# Minibinder variants against Rhizobium meliloti thymidylate kinase

A histidine stands at one edge of a helical, largely nonpolar surface on thymidylate kinase from Rhizobium meliloti, offering both a flat ring and hydrogen bonding. A 70-residue minibinder lays four strands across this surface. All structures and outcomes here are computed rather than measured, and may be mistaken.

Target sequence: MHADPGIEVSLAKGFFITFEGGEGTGKSTQMRLLAEALSARGYRVLTTREPGGSVGAEAVRHVLLSGAAESFGVRMEAILFAAARSDHVEEVIRPALEQGTIVLCDRFMDSSRVYQGVTGNLEPAFVETLERVAVNGVIPDCTIIFDLPASVGLERARRRAANDSPDRFEKEQLETHEKRREAFLDIAAADPERCRVVDANRPPTAIAAEVLSLVEALLPLEGKPQPSNAEATS

Starting binder: MRLLSRYLKTFPLSDPGDGLIIYVHLDIRVFDDGGEEVTIYTATVDEYDGDDLTARTEYQLQRRASDPDD

Predicted starting complex, target first:
Amino acid sequence: MHADPGIEVSLAKGFFITFEGGEGTGKSTQMRLLAEALSARGYRVLTTREPGGSVGAEAVRHVLLSGAAESFGVRMEAILFAAARSDHVEEVIRPALEQGTIVLCDRFMDSSRVYQGVTGNLEPAFVETLERVAVNGVIPDCTIIFDLPASVGLERARRRAANDSPDRFEKEQLETHEKRREAFLDIAAADPERCRVVDANRPPTAIAAEVLSLVEALLPLEGKPQPSNAEATS
Amino acid sequence: MRLLSRYLKTFPLSDPGDGLIIYVHLDIRVFDDGGEEVTIYTATVDEYDGDDLTARTEYQLQRRASDPDD
């Protein structure tokens, strides 16, 4: 085990991984599994999520989730998400990266591009500028996009909710879910260096193995696990 | 109600080169109201064109200790 209590594997600079995708894709489960696997390999790992993760971001999250902001429209939602993101970046993510930590974040800038930008019908240039300012140079080294057909995600959600049959509103939810799915895939197609699309319609263990393999291939050679006593022999 | 604590933060979201000048002001006040904590979250979004304030939007949410968790 590389994770000796007195010695950790530290990257020269951190590595920032975001987890994106629609509802019901299993993102949080996969993030936990990856965090466990990387920790077992001796890496210092921080898991976090958006909106939230810092004191200011959690406060903004309360405003966003209360529904209080809905009456002012999706543009104001995007601004509030960006404010939360800005605080999260500066108070939590950037310091962790500077300490050589692998940061795993459940949703980040791409969620706003999809949820507020595409399905909220905001002007793309506005959203791009807003997100660029919010992240302030902290760009994910890797974004894992979990892809699941919208019908499968909707069926999973309905199965957990009750024994109800689909009704006339299923098509509206399905169309919105499919639009978000397509938007995430468009982001990945536009930035294949940063983005990796993972088929989420598989057993969780198979998905986790692929995610770990993708991430290990991307980690810097200088940051790969080393024998724990290599640094203790200063 | 008696004020117990207050948290203030301003989030600048500005790139004047692209014409984006926005400030989000967060004001969280925690009160004691008859032995129950009451928290008031206020978020104010200020938008500018140059030096001119062109829009101000305020959100306010009150949560009591007895309210269900989100």
């Amino acid at each position: 085990m590389h994770a000796d209590p007195g010695i950790e594997v530290s990257l020269a600079k951190g590595f920032f991984i975001t987890f994106e995708g629609g509802e019901g894709t299993g993102k949080s489960t996969q993030m936990r599994l990856l965090a466990e696997a990387l920790s077992a390999r001796g890496y210092r790992v921080l898991t976090t999520r958006e909106p939230g993760g810092s004191v200011g971001a959690e406060a903004v999250r309360h405003v966003l989730l209360s529904g209080a902001a809905e009456s002012f429209g999706v543009r104001m939602e995007a601004i509030l998400f960006a404010a939360a993101r800005s605080d999260h970046v500066e108070e939590v993510i950037r310091p962790a990266l500077e300490q050589g930590t692998i940061v795993l974040c459940d949703r980040f800038m791409d969620s706003s591009r999809v949820y507020q930008g595409v399905t909220g019908n905001l002007e793309p240039a506005f959203v791009e500028t807003l997100e660029r300012v919010a992240v302030n140079g902290v760009i994910p080294d890797c974004t894992i996009i979990f892809d699941l057909p919208a019908s499968v995600g909707l069926e999973r959600a309905r199965r957990r909710a009750a024994n109800d049959s689909p009704d006339r509103f299923e098509k509206e939810q399905l169309e919105t879910h499919e639009k978000r799915r397509e938007a995430f895939l468009d982001i990945a197609a536009a930035d294949p260096e940063r983005c990796r699309v993972v088929d989420a319609n598989r057993p969780p263990t198979a998905i986790a193995a692929e995610v770990l393999s993708l991430v290990e291939a991307l980690l810097p050679l200088e940051g790969k696990p080393q024998p724990s006593n290599a640094e203790a022999t200063s | 109600m008696r004020l117990l604590s207050r948290y203030l933060k301003t989030f600048p979201l500005s790139d004047p080169g692209d014409g984006l000048i926005i400030y989000v002001h967060l004001d969280i006040r925690v009160f004691d109201d008859g032995g129950e904590e009451v928290t008031i979250y206020t978020a104010t979004v200020d938008e500018y064109d140059g030096d001119d304030l062109t829009a101000r939007t305020e959100y306010q949410l009150q949560r009591r200790a007895s309210d269900p968790d989100d």

Each design is compared with the working design, the best variant up to that point.

## 1. I28Y, E47Y and T57L

Together, I28Y, E47Y and T57L are predicted to impair binding and are set aside. Binder Tyr47 reduces a salt bridge with target Arg75 to a hydrogen bond. Binder Tyr28 only grazes target Ala59, where isoleucine rested, and position 57 shifts from target Phe72 to Met76. Any of these could contribute.

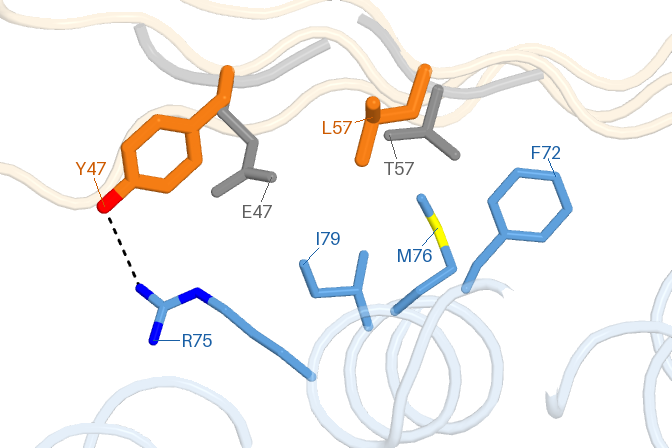
E47Y and T57L near target Phe72, Arg75 and Met76, with old side chains gray, new ones orange and target residues blue. The close-ups each come from a single predicted structure, whose polar contacts are dashed; a bond that most other predictions lack is treated as absent in the text.

## 2. L61I

L61I is predicted to improve binding and enters the working design. On strand 4, isoleucine keeps leucine's contacts with target His62 and Ser66 and adds Val63. Branching closer to the backbone may fit this stretch of helix more snugly.

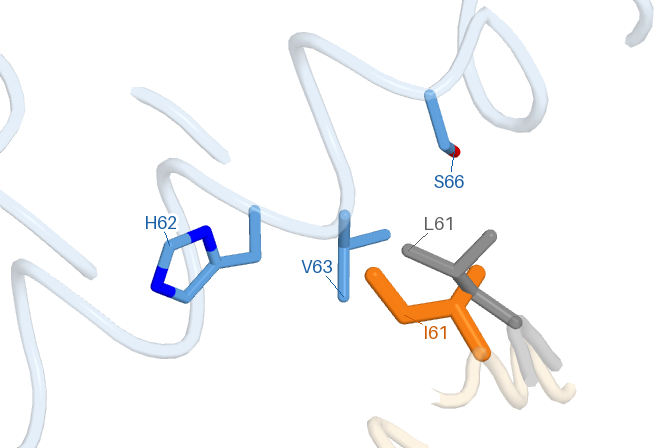
L61I beside target His62, Val63 and Ser66.

## 3. L26W

With L26W, predicted binding weakens, so leucine stays. The strand 2 side chain leaves target Gly56 and Ala59 for Val60 and Leu80, while binder Tyr59 loses target Met76 and Leu80. The large indole may displace neighboring packing.

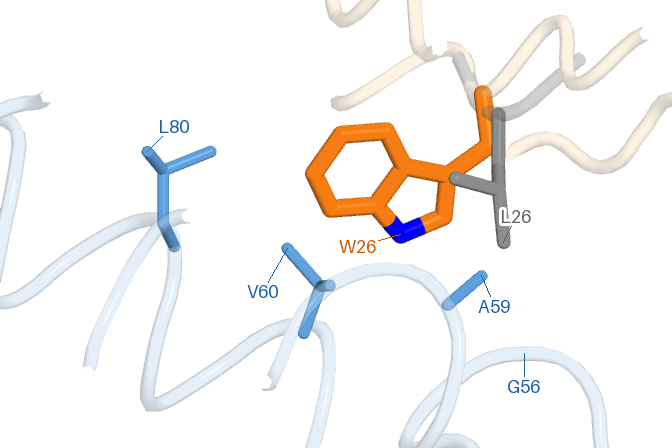
L26W among target Gly56, Ala59, Val60 and Leu80.

## 4. K9R

K9R leaves predicted binding about the same and is not adopted. Either side chain forms salt bridges from strand 1 to target Asp87 and Glu91, suggesting that this acidic patch accepts both forms of positive charge.

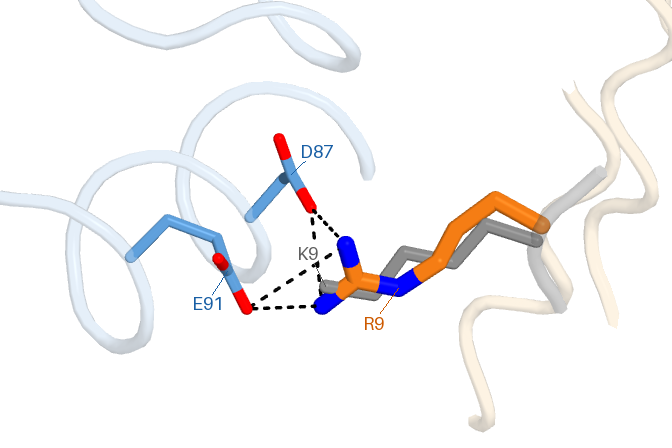
K9R facing target Asp87 and Glu91.

## 5. R63Y

R63Y is expected to impair binding, and arginine remains. Binder Arg63 lies against target His62 from strand 4, whereas tyrosine finds no lasting partner. A rigid ring may be unable to follow the flexible arginine's path.

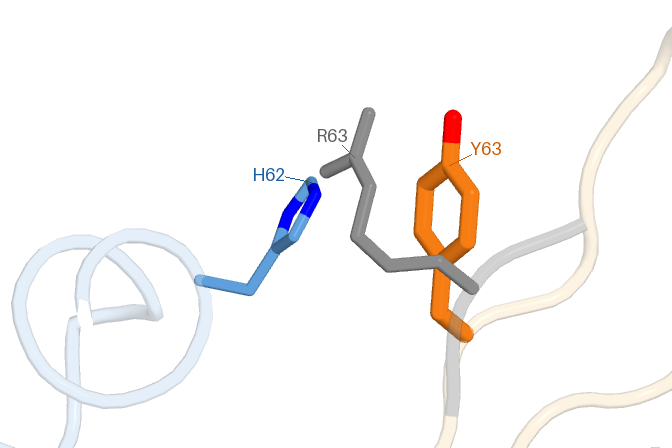
R63Y near target His62.

## 6. K9R and R63L

Pairing K9R with R63L impairs predicted binding, so neither is kept. K9R alone is neutral, which points to R63L. Leucine still touches target His62, but binder Ile61 loses target Val63 and binder Asp70 loses target Leu65, so the cost may be indirect.

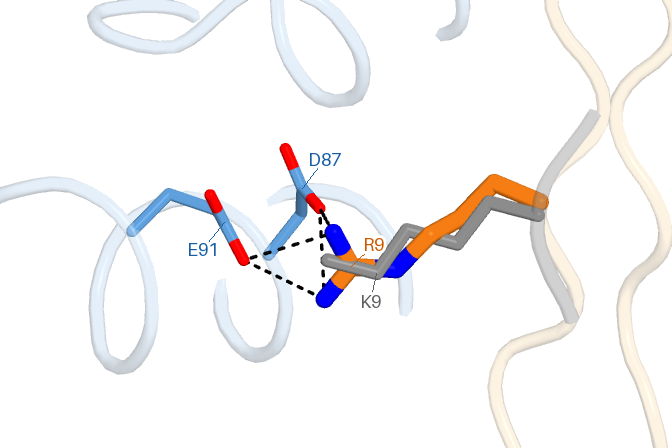
K9R beside target Asp87 and Glu91.

## 7. D70M

D70M makes little difference to predicted binding and is left out. The binder's last residue gives up hydrogen bonds to target Arg61 and His62, keeps Leu65 and adds Ser66. Methionine's packing may offset the lost polar contacts.

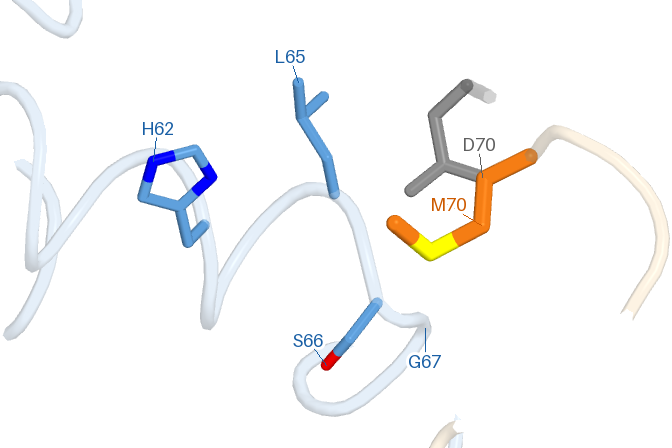
D70M near target His62, Leu65 and Ser66, with the old binder laid onto the new pose.

## 8. S14T, D18Q and L26Q

S14T, D18Q and L26Q are predicted to impair binding severely and are dropped. Binder Gln18 loses the salt bridge to target Arg132. Binder Gln26 retains target Gly56 but loses Ala59, and placing an amide in this nonpolar area is plausibly costly. Position 14 skims target Val133 either way. The individual effects cannot be separated.

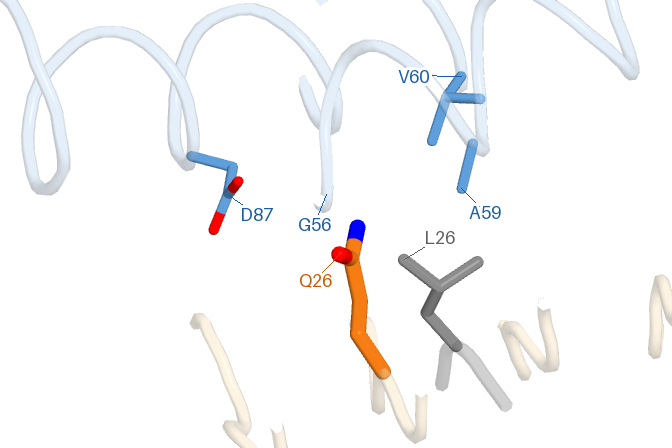
L26Q near target Gly56, Ala59, Val60 and Asp87.

## 9. L20I and T57M

Predicted binding declines with L20I and T57M, and both are discarded. Binder Leu20 on strand 2 nestles against target Phe126, Thr129 and Leu130, while isoleucine holds none of them steadily. Binder Met57 adds target Met76 to Phe72. The lost packing seems the likelier cause, though neither mutation is tried alone.

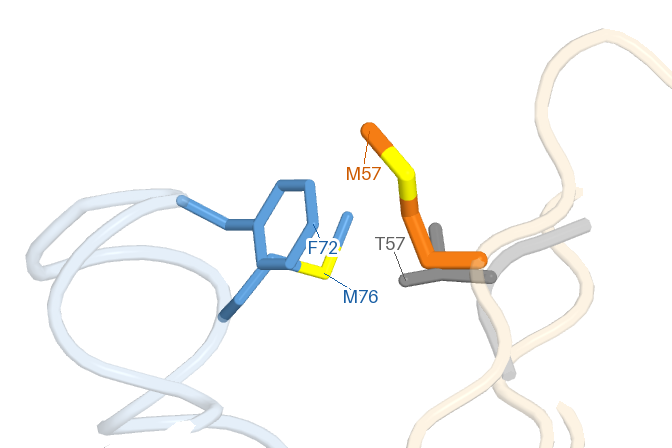
T57M beside target Phe72 and Met76.

## 10. K9R and F11L

K9R with F11L is predicted to improve binding, and both join the working design. Since K9R alone changes little, F11L is probably responsible. Leucine meets target Ala83 and Asp87 from strand 1 just as phenylalanine does, so those contacts do not explain the gain. A smaller aliphatic group may sit more easily against the helix.

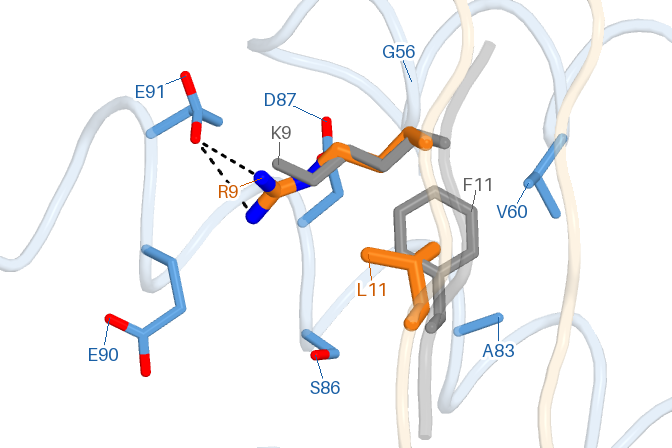
F11L and K9R near target Ala83, Ser86, Asp87 and Glu91.

## 11. D18T and E47W

Combining D18T and E47W is expected to impair binding, so the working design stands. Binder Thr18 keeps target Thr129 but loses the salt bridge to Arg132. Binder Trp47 spreads over target Arg75, Ile79 and Phe126, but this apparently fails to repay the lost charge pairing.

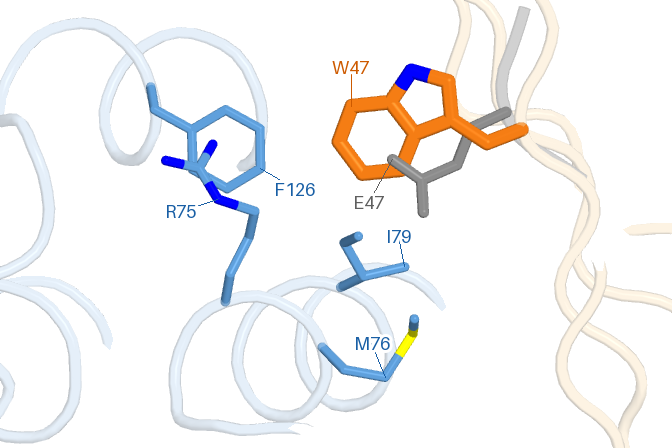
E47W among target Arg75, Met76, Ile79 and Phe126.

## 12. L3K and Y59I

L3K and Y59I leave predicted binding essentially level and are not retained. Binder position 3 has no stable partner in either form. On strand 4, binder Ile59 keeps target Val63 and Phe72 and trades Met76 for Ala68 and Ala69, suggesting that an aromatic ring is optional here.

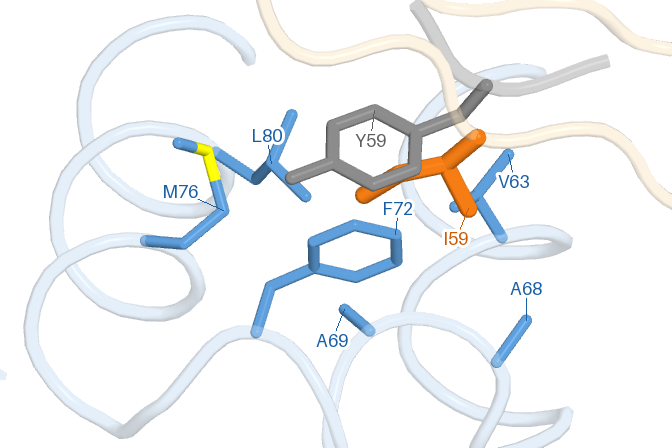
Y59I near target Val63, Ala68, Ala69, Phe72 and Met76.

## 13. R9K, L11I and E58T

R9K, L11I and E58T are predicted to improve binding slightly, and all are carried forward. Binder Lys9 still pairs with target Asp87 and Glu91, and binder Ile11 still meets target Ala83 and Asp87. Position 58 makes no persistent contact before or after. The contacts offer no clear reason for the small gain.

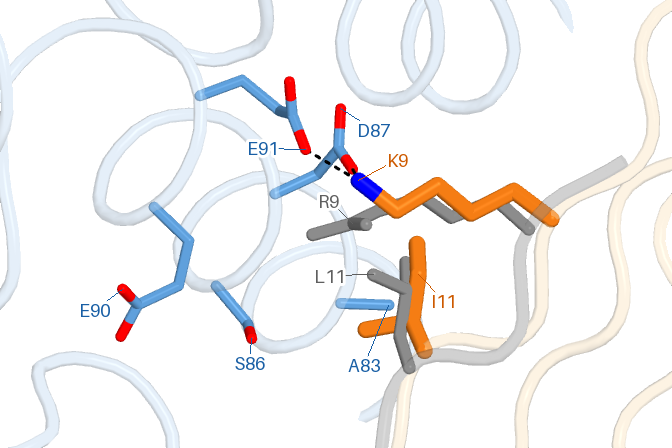
R9K and L11I facing target Ala83, Asp87 and Glu91.

## 14. D15Q and V24K

With D15Q and V24K, predicted binding falls sharply, and neither is kept. Binder Gln15 exchanges the salt bridge to target Arg132 for contact with Val133 and a hydrogen bond to Asn136. Binder Lys24 reaches target Leu80 as well as valine's partner Ala83. Burying its charge without an acidic partner is probably expensive, although the lost bridge may also matter.

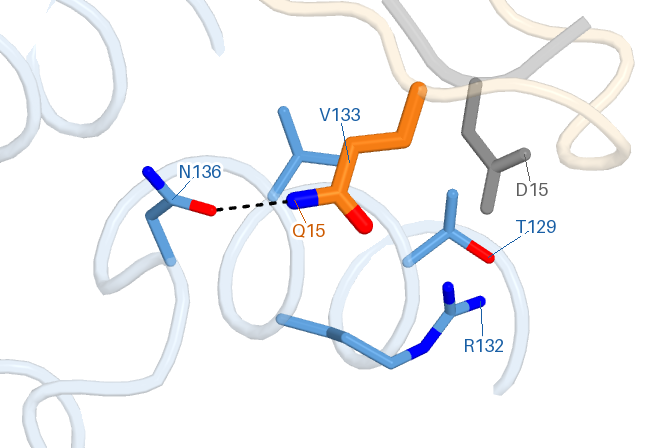
D15Q near target Arg132, Val133 and Asn136.

## 15. I11A, V24F and V45W

I11A, V24F and V45W are predicted to impair binding greatly and are rejected. The binder cannot be placed reliably, so its new contacts are unknown. In the working design, binder Ile11 and Val24 meet target Ala83, and binder Val45 meets target Met76. Shrinking the first while enlarging the others may spoil the fit of sheet to helix.

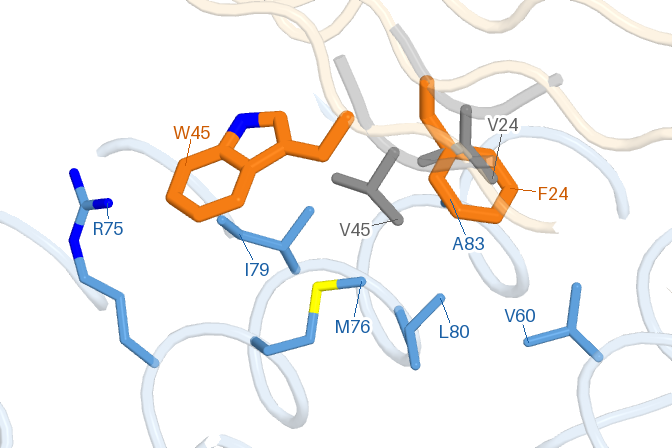
V45W and V24F with target Met76, Ile79, Leu80 and Ala83.

## 16. E47W and R63K

E47W plus R63K impairs modelled binding and is not adopted. Binder Lys63 preserves the contact with target His62, while binder Trp47 abandons the salt bridge to target Arg75 for Met76 and Ile79. Every aromatic substitution at position 47 so far accompanies a predicted loss, though always alongside other mutations.

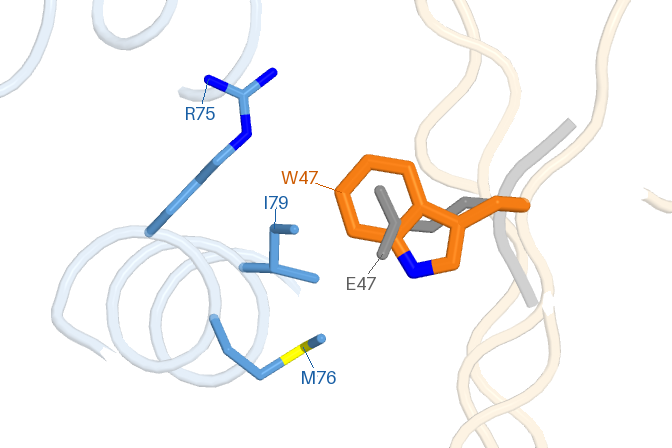
E47W beside target Arg75, Met76 and Ile79.

## 17. S14I, D18A and D70N

Predicted binding holds steady with S14I, D18A and D70N, which are left out. Binder position 14 still only brushes target Val133, and binder Asn70 hydrogen-bonds to target Arg61 instead of His62. Binder Ala18 keeps target Thr129 without the Arg132 bridge, suggesting that this bridge is dispensable and may not explain designs 8 and 11.

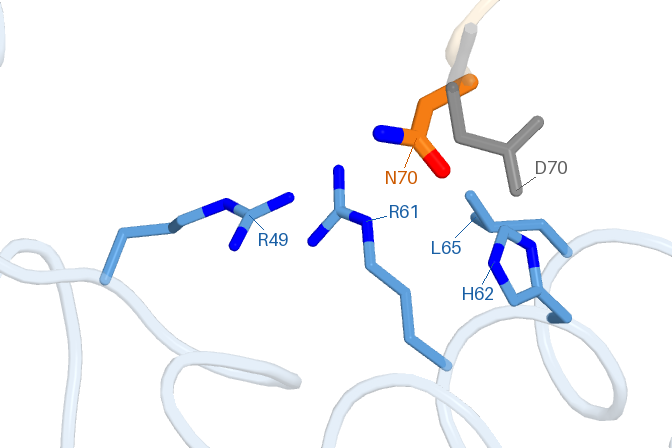
D70N near target Arg61, His62 and Leu65.

## 18. I11Y, I28Y and I61L

I11Y, I28Y and I61L are expected to impair binding heavily, and none is retained. Binder Tyr11 adds a hydrogen bond to target Asp87, and binder Tyr28 adds contact with target Val55, but binder Leu61 loses target His62 and Val63. Reversing L61I probably contributes, and the added rings may crowd the interface.

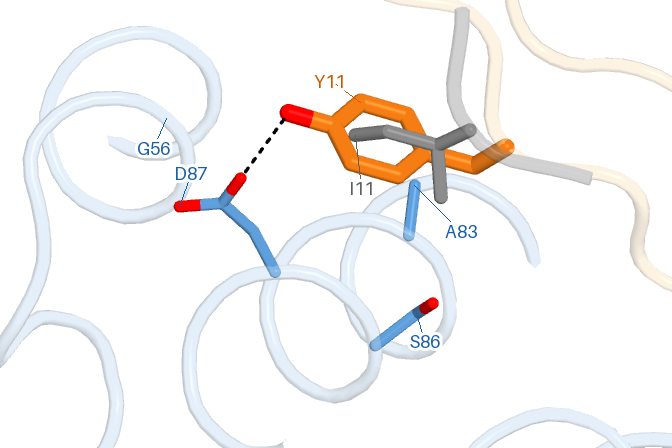
I11Y among target Gly56, Ala83, Ser86 and Asp87.

## 19. D70N

D70N alone has no appreciable effect on predicted binding, so aspartate stays. Asparagine loses the hydrogen bond to target His62 and the contact with Leu65, and only grazes Arg49 and Arg61. The terminal contacts appear to contribute little.

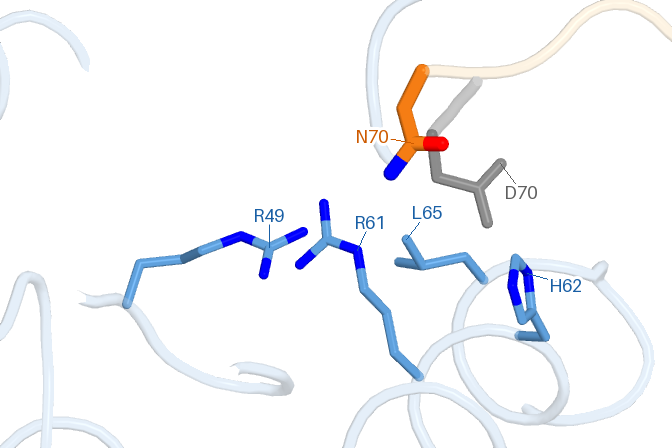
D70N with target Arg49, Arg61, His62 and Leu65.

## The final design

Design 13 is the best overall. It differs from the start by F11I, E58T and L61I, and is predicted to bind far better, with a confidently modelled interface.

Final binder: MRLLSRYLKTIPLSDPGDGLIIYVHLDIRVFDDGGEEVTIYTATVDEYDGDDLTARTTYQIQRRASDPDD

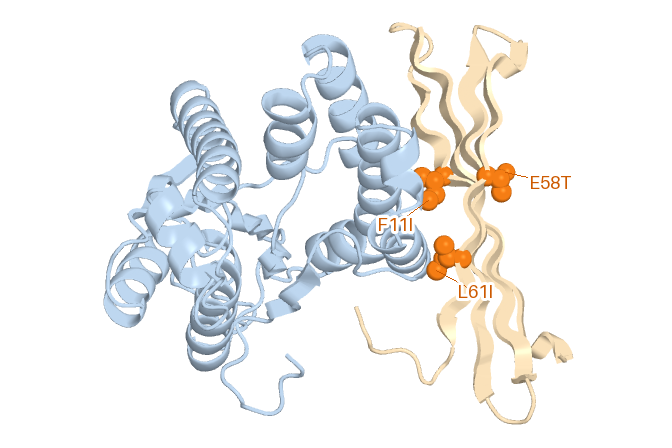
The final complex, with the target pale blue, the binder pale orange and the side chains changed by F11I, E58T and L61I as orange spheres.

## What this target wants

The predictions favor a binder face of moderately sized aliphatic side chains. The clearest preferences are isoleucine at binder position 61, against target His62, Val63 and Ser66, and isoleucine or leucine at position 11, against target Ala83 and Asp87. Binder Leu13, Leu20, Ile22, Val24, Leu26, Ile28 and Val45 complete the nonpolar face, although Leu13 and Ile22 are never varied. Position 59 appears to accept tyrosine or isoleucine.

Around that face, the favored binders place lysine or arginine at position 9 opposite target Asp87 and Glu91. They also keep binder Asp15 by target Arg132, binder Glu47 by target Arg75, and binder Arg63 against target His62. Binder positions 3, 14, 18 and 70 look more permissive.

The predictions argue most directly against tryptophan at binder position 26 and tyrosine or leucine at 63. Combined mutations also caution against isoleucine at 20, lysine at 24, glutamine at 26, and aromatic rings at 11, 24, 28, 45 or 47. On this surface, a larger side chain often reaches more target residues without improving predicted binding.